The binder covers a surface of a Pseudomonas SinR family protein made up of several strands, the helices beside them and their connecting loops. It is a 76-residue minibinder with three helices, and every edit is made in it. All structures and outcomes here come from computation, and none has been tested by experiment.

Target sequence: MRLYQITYGGGKPQECPSLFERIKGYGTWCQAMDSTWIIVTQETAVQIRDNLRDVMDREDGLLVTRLHGEAAWKGLPTEVTQWLKT

Starting design, the first running best: MSERERRFYQSLRNILEFARESGDPEFLREIERAAARAMRRFESLSPEERERYADKYTSAFTNYAVRSWMERAAAS

Folding the sequences together gives this model.
Amino acid sequence: MRLYQITYGGGKPQECPSLFERIKGYGTWCQAMDSTWIIVTQETAVQIRDNLRDVMDREDGLLVTRLHGEAAWKGLPTEVTQWLKT
Amino acid sequence: MSERERRFYQSLRNILEFARESGDPEFLREIERAAARAMRRFESLSPEERERYADKYTSAFTNYAVRSWMERAAAS
Repeated sequence: MRLYQITYGGGKPQECPSLFERIKGYGTWCQAMDSTWIIVTQETAVQIRDNLRDVMDREDGLLVTRLHGEAAWKGLPTEVTQWLKT
Repeated sequence: MSERERRFYQSLRNILEFARESGDPEFLREIERAAARAMRRFESLSPEERERYADKYTSAFTNYAVRSWMERAAAS
């Protein structure tokens, strides 16, 4: 299994609802920021890019980056997950 | 079972496999416990509630697991 960050650079992501539905199709997903998702899949970054670009406008940008561990964050939305800790 | 419900269960399997492959037994144990709690809570819902909230459960569990993994990677 591989961890990927996906970033959409095509303006407002709500203008491409088919993109979000296809991202959810990987099964394991969360929306980290308005235009940023994290997924877990066995596919390669190239396979993910190719799958997602099919539902995007040709002028839209897409970045798929595999995450390898070192990361830092600030001010990201936090879901209430207390039931997951107990 | 609906597509959204199948995706929730798939998210549990994918993240458990990711945790097993990490080589961190403490992380795996944490994810096993969280997955069991998430599954029990989801299965206590009515069929209508499962369909309504499946995406929220998927996103919440994925977010939890990713942040836990990154915190452990930063602490090592």

Is E to D at position 17 predicted to favor or disfavor binding? Neither, so it is not kept. The glutamate in helix 1 rests against the target's M1, which the shorter aspartate only grazes. That contact appears to matter little.

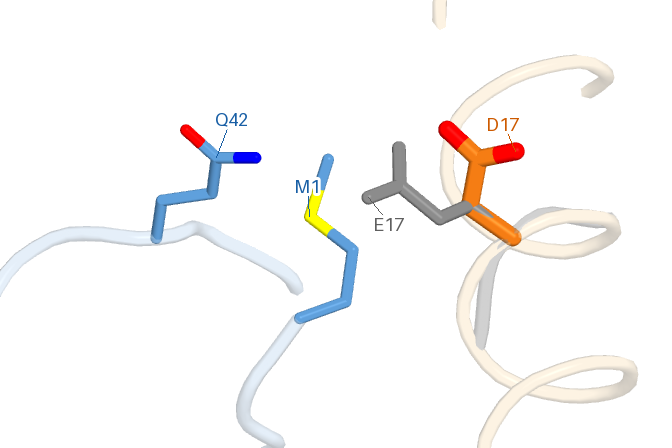
E to D at position 17 beside the target's M1 and Q42, with the old side chain gray, the new one orange and target residues blue. These views use one predicted model apiece and draw its polar contacts as dashes; the description keeps to bonds found in a majority of the models.

Is the variant with Q to M at position 10 and D to Q at position 55 predicted to be the better binder? No, it is predicted worse. Either residue at 10 only brushes the target's T28. In helix 3, neutral glutamine gives up aspartate's salt bridge to the target's K24 and its packing on W29, the likelier cause.

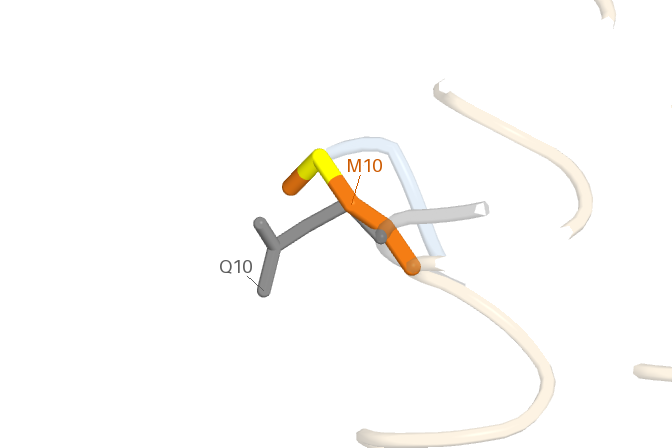
Q to M at position 10, with no target residue near enough to draw.

Would S to T at position 59, A to D at position 60 and Y to D at position 64 together outperform the running best? No, they are predicted to underperform. The original residues meet the target's W29, C30, E79, L84 and K85, but the variant cannot be placed reliably. New negative charges near E79 and L84 may be unwelcome, though its contacts are unknown.

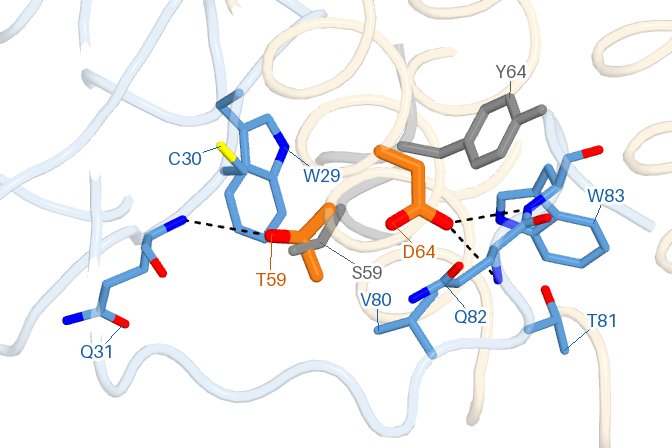
Y to D at position 64 and S to T at position 59, with the target's W29, C30 and V80 to W83.

Should we expect Q to D at position 10 to change binding or leave it intact? Intact, by prediction, and the running best stands. Both side chains scarcely reach the target's T28, which may be why the charge is tolerated.

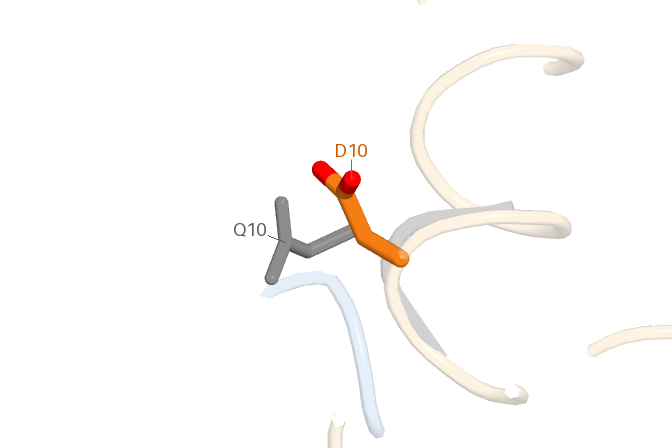
Q to D at position 10, with no target residue within drawing range.

What is the predicted outcome of A to I at position 60? No meaningful shift, so alanine stays. A backbone hydrogen bond to the target's E79 gives way to packing against that residue, apparently an even trade.

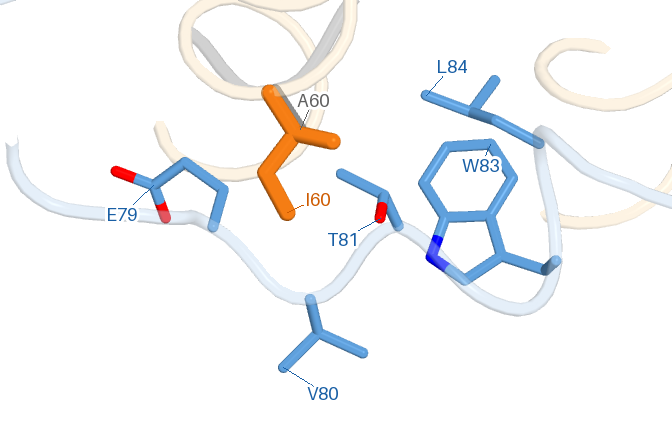
A to I at position 60, with the target's E79, V80, T81, W83 and L84.

Does E to A at position 71 help or hurt predicted binding? Neither, and it is set aside. Alanine loses most of glutamate's contact with the target's W73, but the binder's R67 now leans on that ring, perhaps compensating.

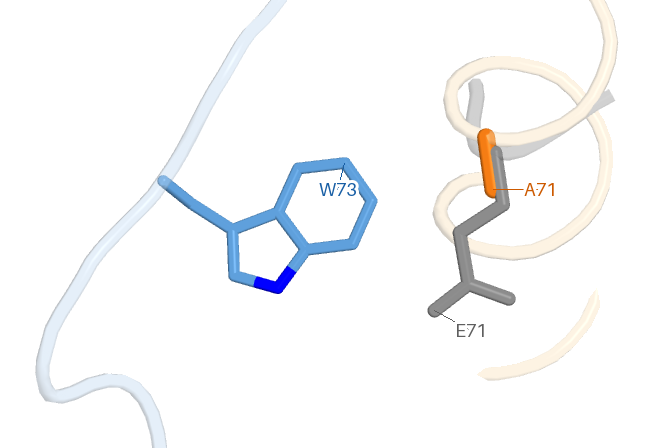
E to A at position 71, next to the target's W73.

Do A to D at position 38 and D to E at position 55 make a better binder? No, a worse one is predicted. Alanine in helix 2 packs on the target's W83, whereas aspartate sets a charge against its nonpolar L84. The longer acid at 55 loses hold of the target's K24 and W29. Either edit could be responsible.

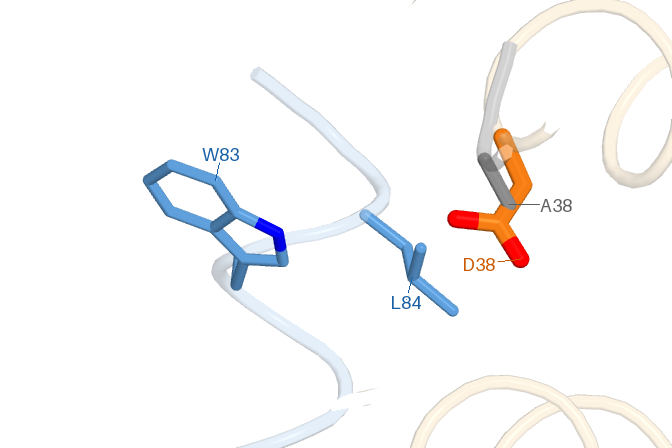
A to D at position 38, with the target's W83 and L84.

True or false: would W to Y at position 69 outperform the running best? True, it is predicted to, and it becomes the running best. Tryptophan lies against the target's G69, and tyrosine keeps that contact while adding L3. The smaller ring seems to fit better between loop and strand.

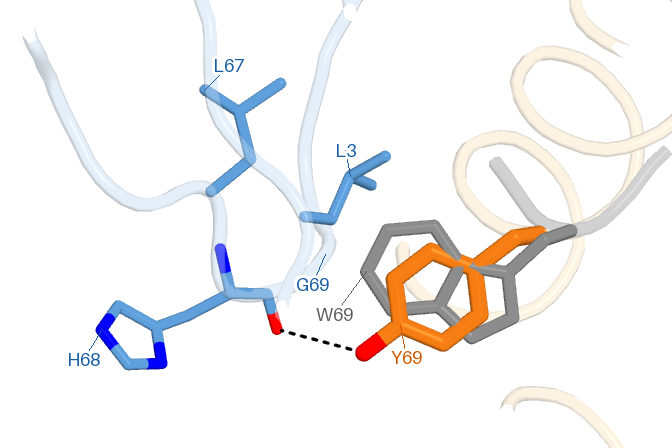
W to Y at position 69, with the target's L3, L67, H68 and G69.

Should S to A at position 11 leave binding intact? No, predicted binding changes for the worse. Both residues pack on the target's T28. Serine's hydroxyl may be useful, but the contacts do not explain the loss.

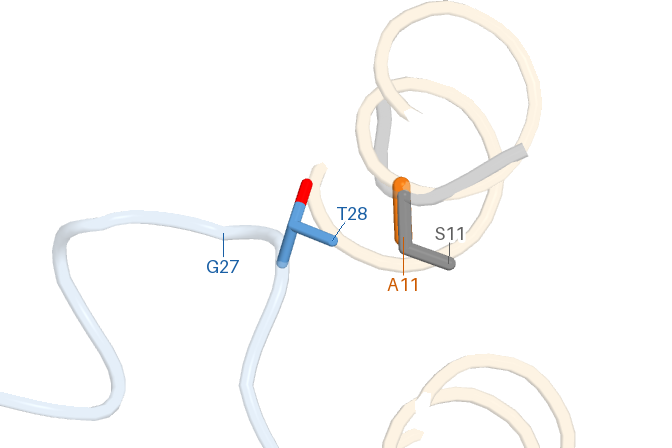
S to A at position 11, with the target's G27 and T28.

What is predicted for F to L at position 18, Y to W at position 57 and A to L at position 60? A reduction in binding. Leucine at 18 largely loses phenylalanine's packing on the target's M1 and L3, a plausible cause. Tryptophan still meets the target's W83, and leucine at 60 settles on its V80.

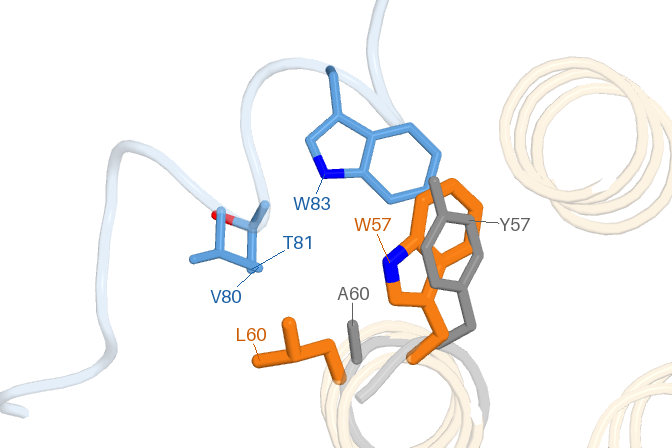
A to L at position 60 and Y to W at position 57, with the target's V80, T81 and W83.

Do E to G at position 26, T to I at position 58 and M to F at position 70 favor binding? They are predicted to, and all are carried forward. Position 26 makes no lasting target contact, while isoleucine offers the target's W29 a less polar partner than threonine. Methionine touches the target's L67 and A71, but phenylalanine spreads across its L3, L67 to A71, and W73. That broad packing is suggestive, though no edit is isolated.

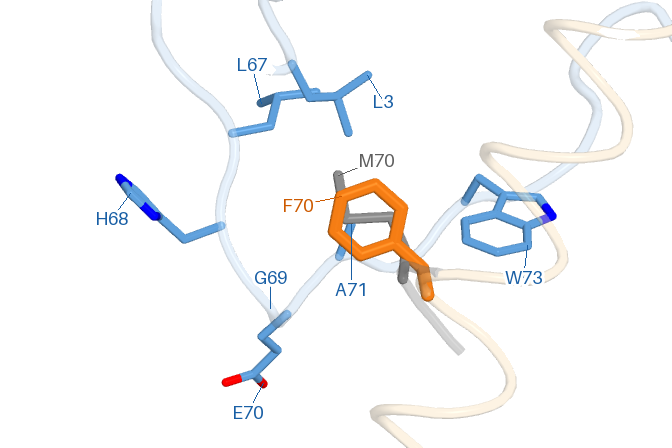
M to F at position 70, with the target's L3, L67 to A71, and W73.

Is the variant with R to T at position 37 and Y to I at position 57 predicted to bind better? No, far worse. Arginine hydrogen bonds to the target's backbone at W83 and L84, whereas short threonine merely packs on L84. Isoleucine still touches the target's W83, but without an aromatic ring. Both losses may count.

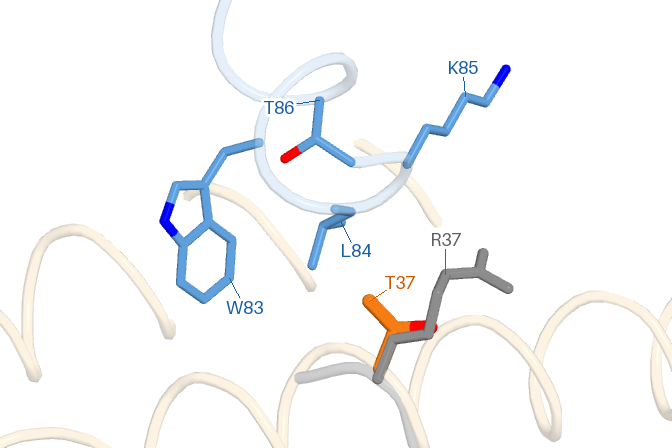
R to T at position 37, with the target's W83 to T86.

Would Q to L at position 10 with K to E at position 56 beat the running best? Yes, the prediction favors the pair, and both are kept. Leucine lightly touches the target's Y26 and G27 as well as T28, while glutamate gives up lysine's salt bridge to its E79. The binder's R67 gains a hydrogen bond to the target's T78 backbone and packs on V80, which may offset that loss.

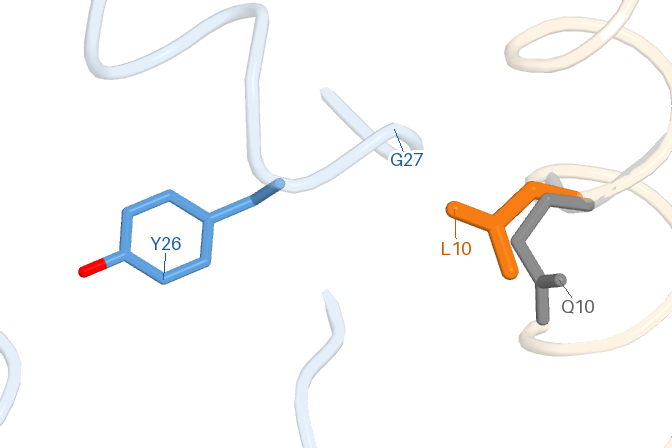
Q to L at position 10, with the target's Y26 and G27.

Should we expect M to R at position 39 to change binding? Yes, for the better in the prediction, and it joins the running best. Neither side chain makes steady contact with the target, so the contacts offer no explanation.

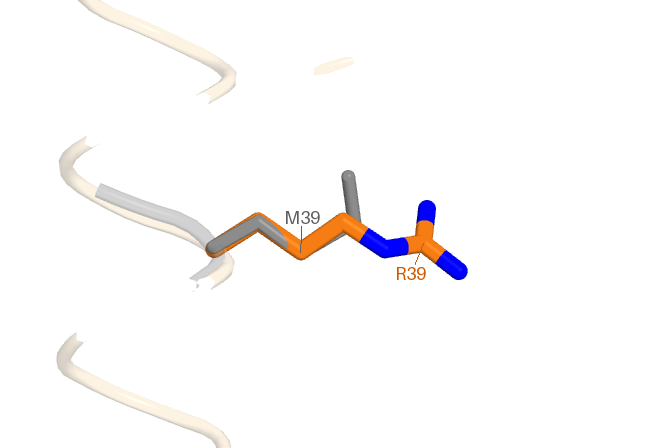
M to R at position 39, with no target residue close enough to show.

What is the predicted effect of I to V at position 58 and Y to L at position 69? A large reduction in binding. Valine still meets the target's W29 with less bulk, and leucine hardly reaches the L3 and G69 that tyrosine covers. Thinner packing at either site could explain it.

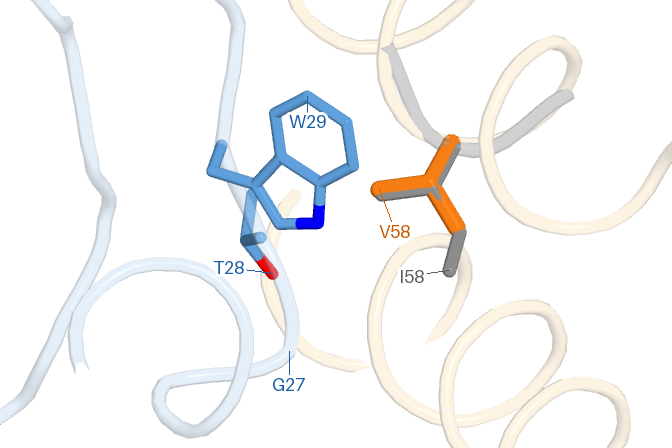
I to V at position 58, with the target's G27, T28 and W29.

Do R to W at position 41 and Y to H at position 57 favor or disfavor binding? They are predicted to disfavor it strongly. Old and new residues all pack on the target's W83, but the binder's R37 and R67 lose their hydrogen bonds to the target backbone. The new rings may seat the helices less well.

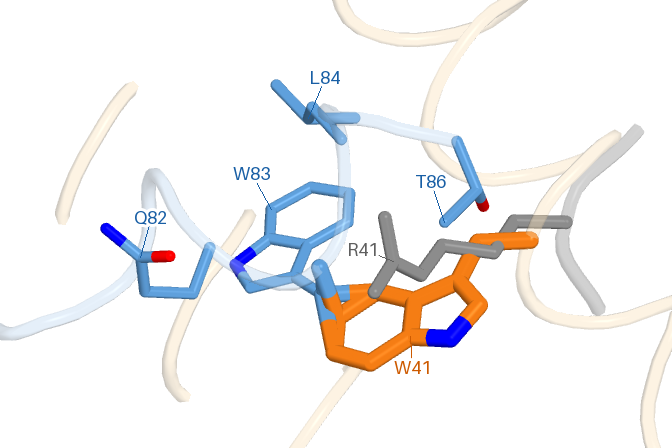
R to W at position 41, with the target's Q82, W83, L84 and T86.

Is the variant with L to F at position 10 and E to A at position 17 the better binder? No, it is predicted worse. Phenylalanine presses on the target's G27, which leucine only skims, and alanine nearly loses its M1. Since aspartate at 17 loosens that contact harmlessly, the ring or the missing charge may be the cause.

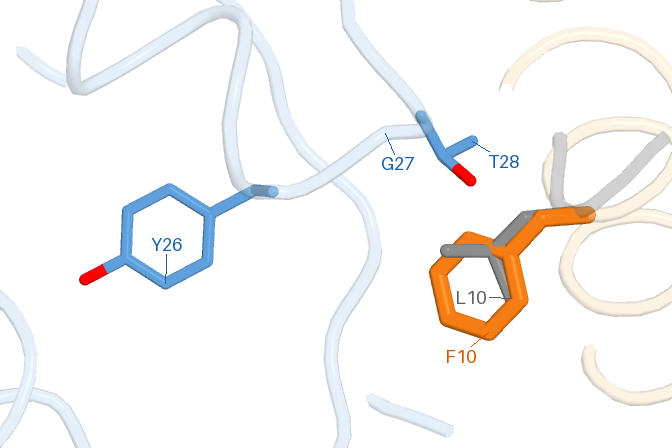
L to F at position 10, with the target's Y26, G27 and T28.

True or false: would E to P at position 17, D to E at position 55 and F to M at position 70 outperform the running best? False, they are predicted to fall far short. Proline scarcely meets the target's M1 and probably distorts helix 1. Glutamate at 55 keeps the salt bridge to the target's K24 but approaches its like-charged E21. Methionine loses the target's L3, H68 and E70. Each could contribute.

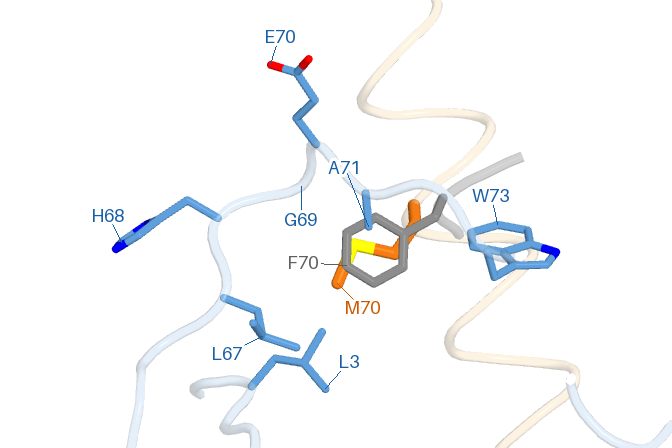
F to M at position 70, with the target's L3, L67 to A71, and W73.

Should I to Y at position 58 and S to V at position 59 leave binding intact? No, a large change for the worse is predicted. Tyrosine adds hydrogen bonds to the target's backbone from G27 to W29, but valine loses serine's contact with C30, and the binder's D55 lets go of the target's K24 and W29. The added bulk may displace useful neighbors.

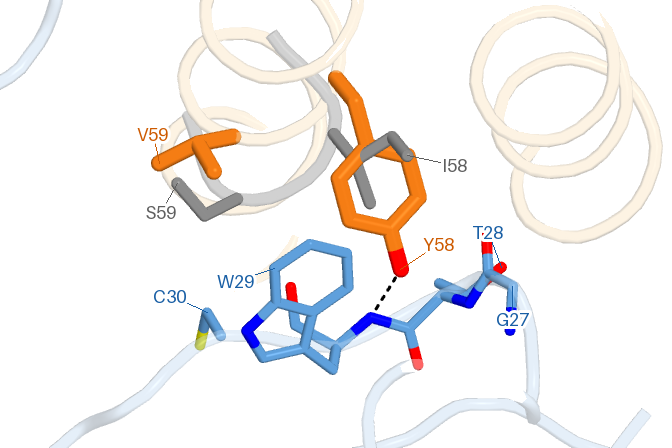
I to Y at position 58 and S to V at position 59, with the target's G27 to C30.

The best design overall carries L10, G26, R39, E56, I58, Y69 and F70. It is predicted to bind far better than the start, with a confidently modelled interface.

Final design: MSERERRFYLSLRNILEFARESGDPGFLREIERAAARARRRFESLSPEERERYADEYISAFTNYAVRSYFERAAAS

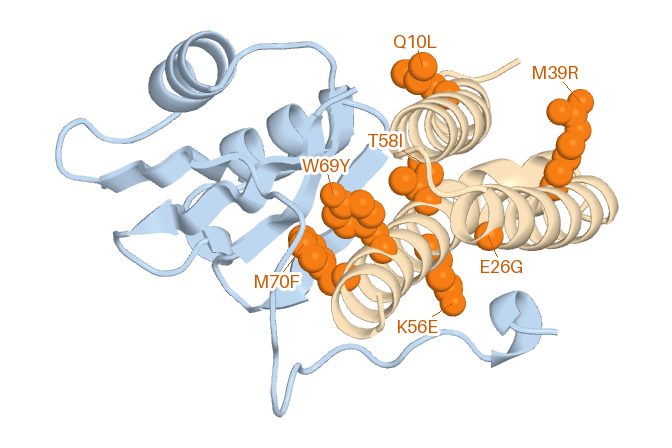
The final complex, with the target pale blue, the binder pale orange and side chains that differ from the start as orange spheres.

The predictions favor aromatic rings at binder positions 69 and 70, tyrosine and phenylalanine, over the target's L3 and its L67 to W73 loop. Along the target's T28 to C30, they favor serine at 11 and 59 and isoleucine at 58, with N14 and T62 supplying hydrogen bonds. The binder's D55 pairs with the target's K24, and its F18 covers M1 and L3. Around the target's W83, they favor binder A38, R41 and Y57, while the binder's long R37 and R67 reach nearby backbone.

Many of these preferences rest on grouped edits, with only Y69, S11 and the non-contacting R39 supported by single ones. With that caution, the predictions argue against replacing D55 or Y57, shortening R37, removing the rings at 18, 69 or 70, crowding 58 and 59, and putting acids at 38 or 64 or proline in helix 1.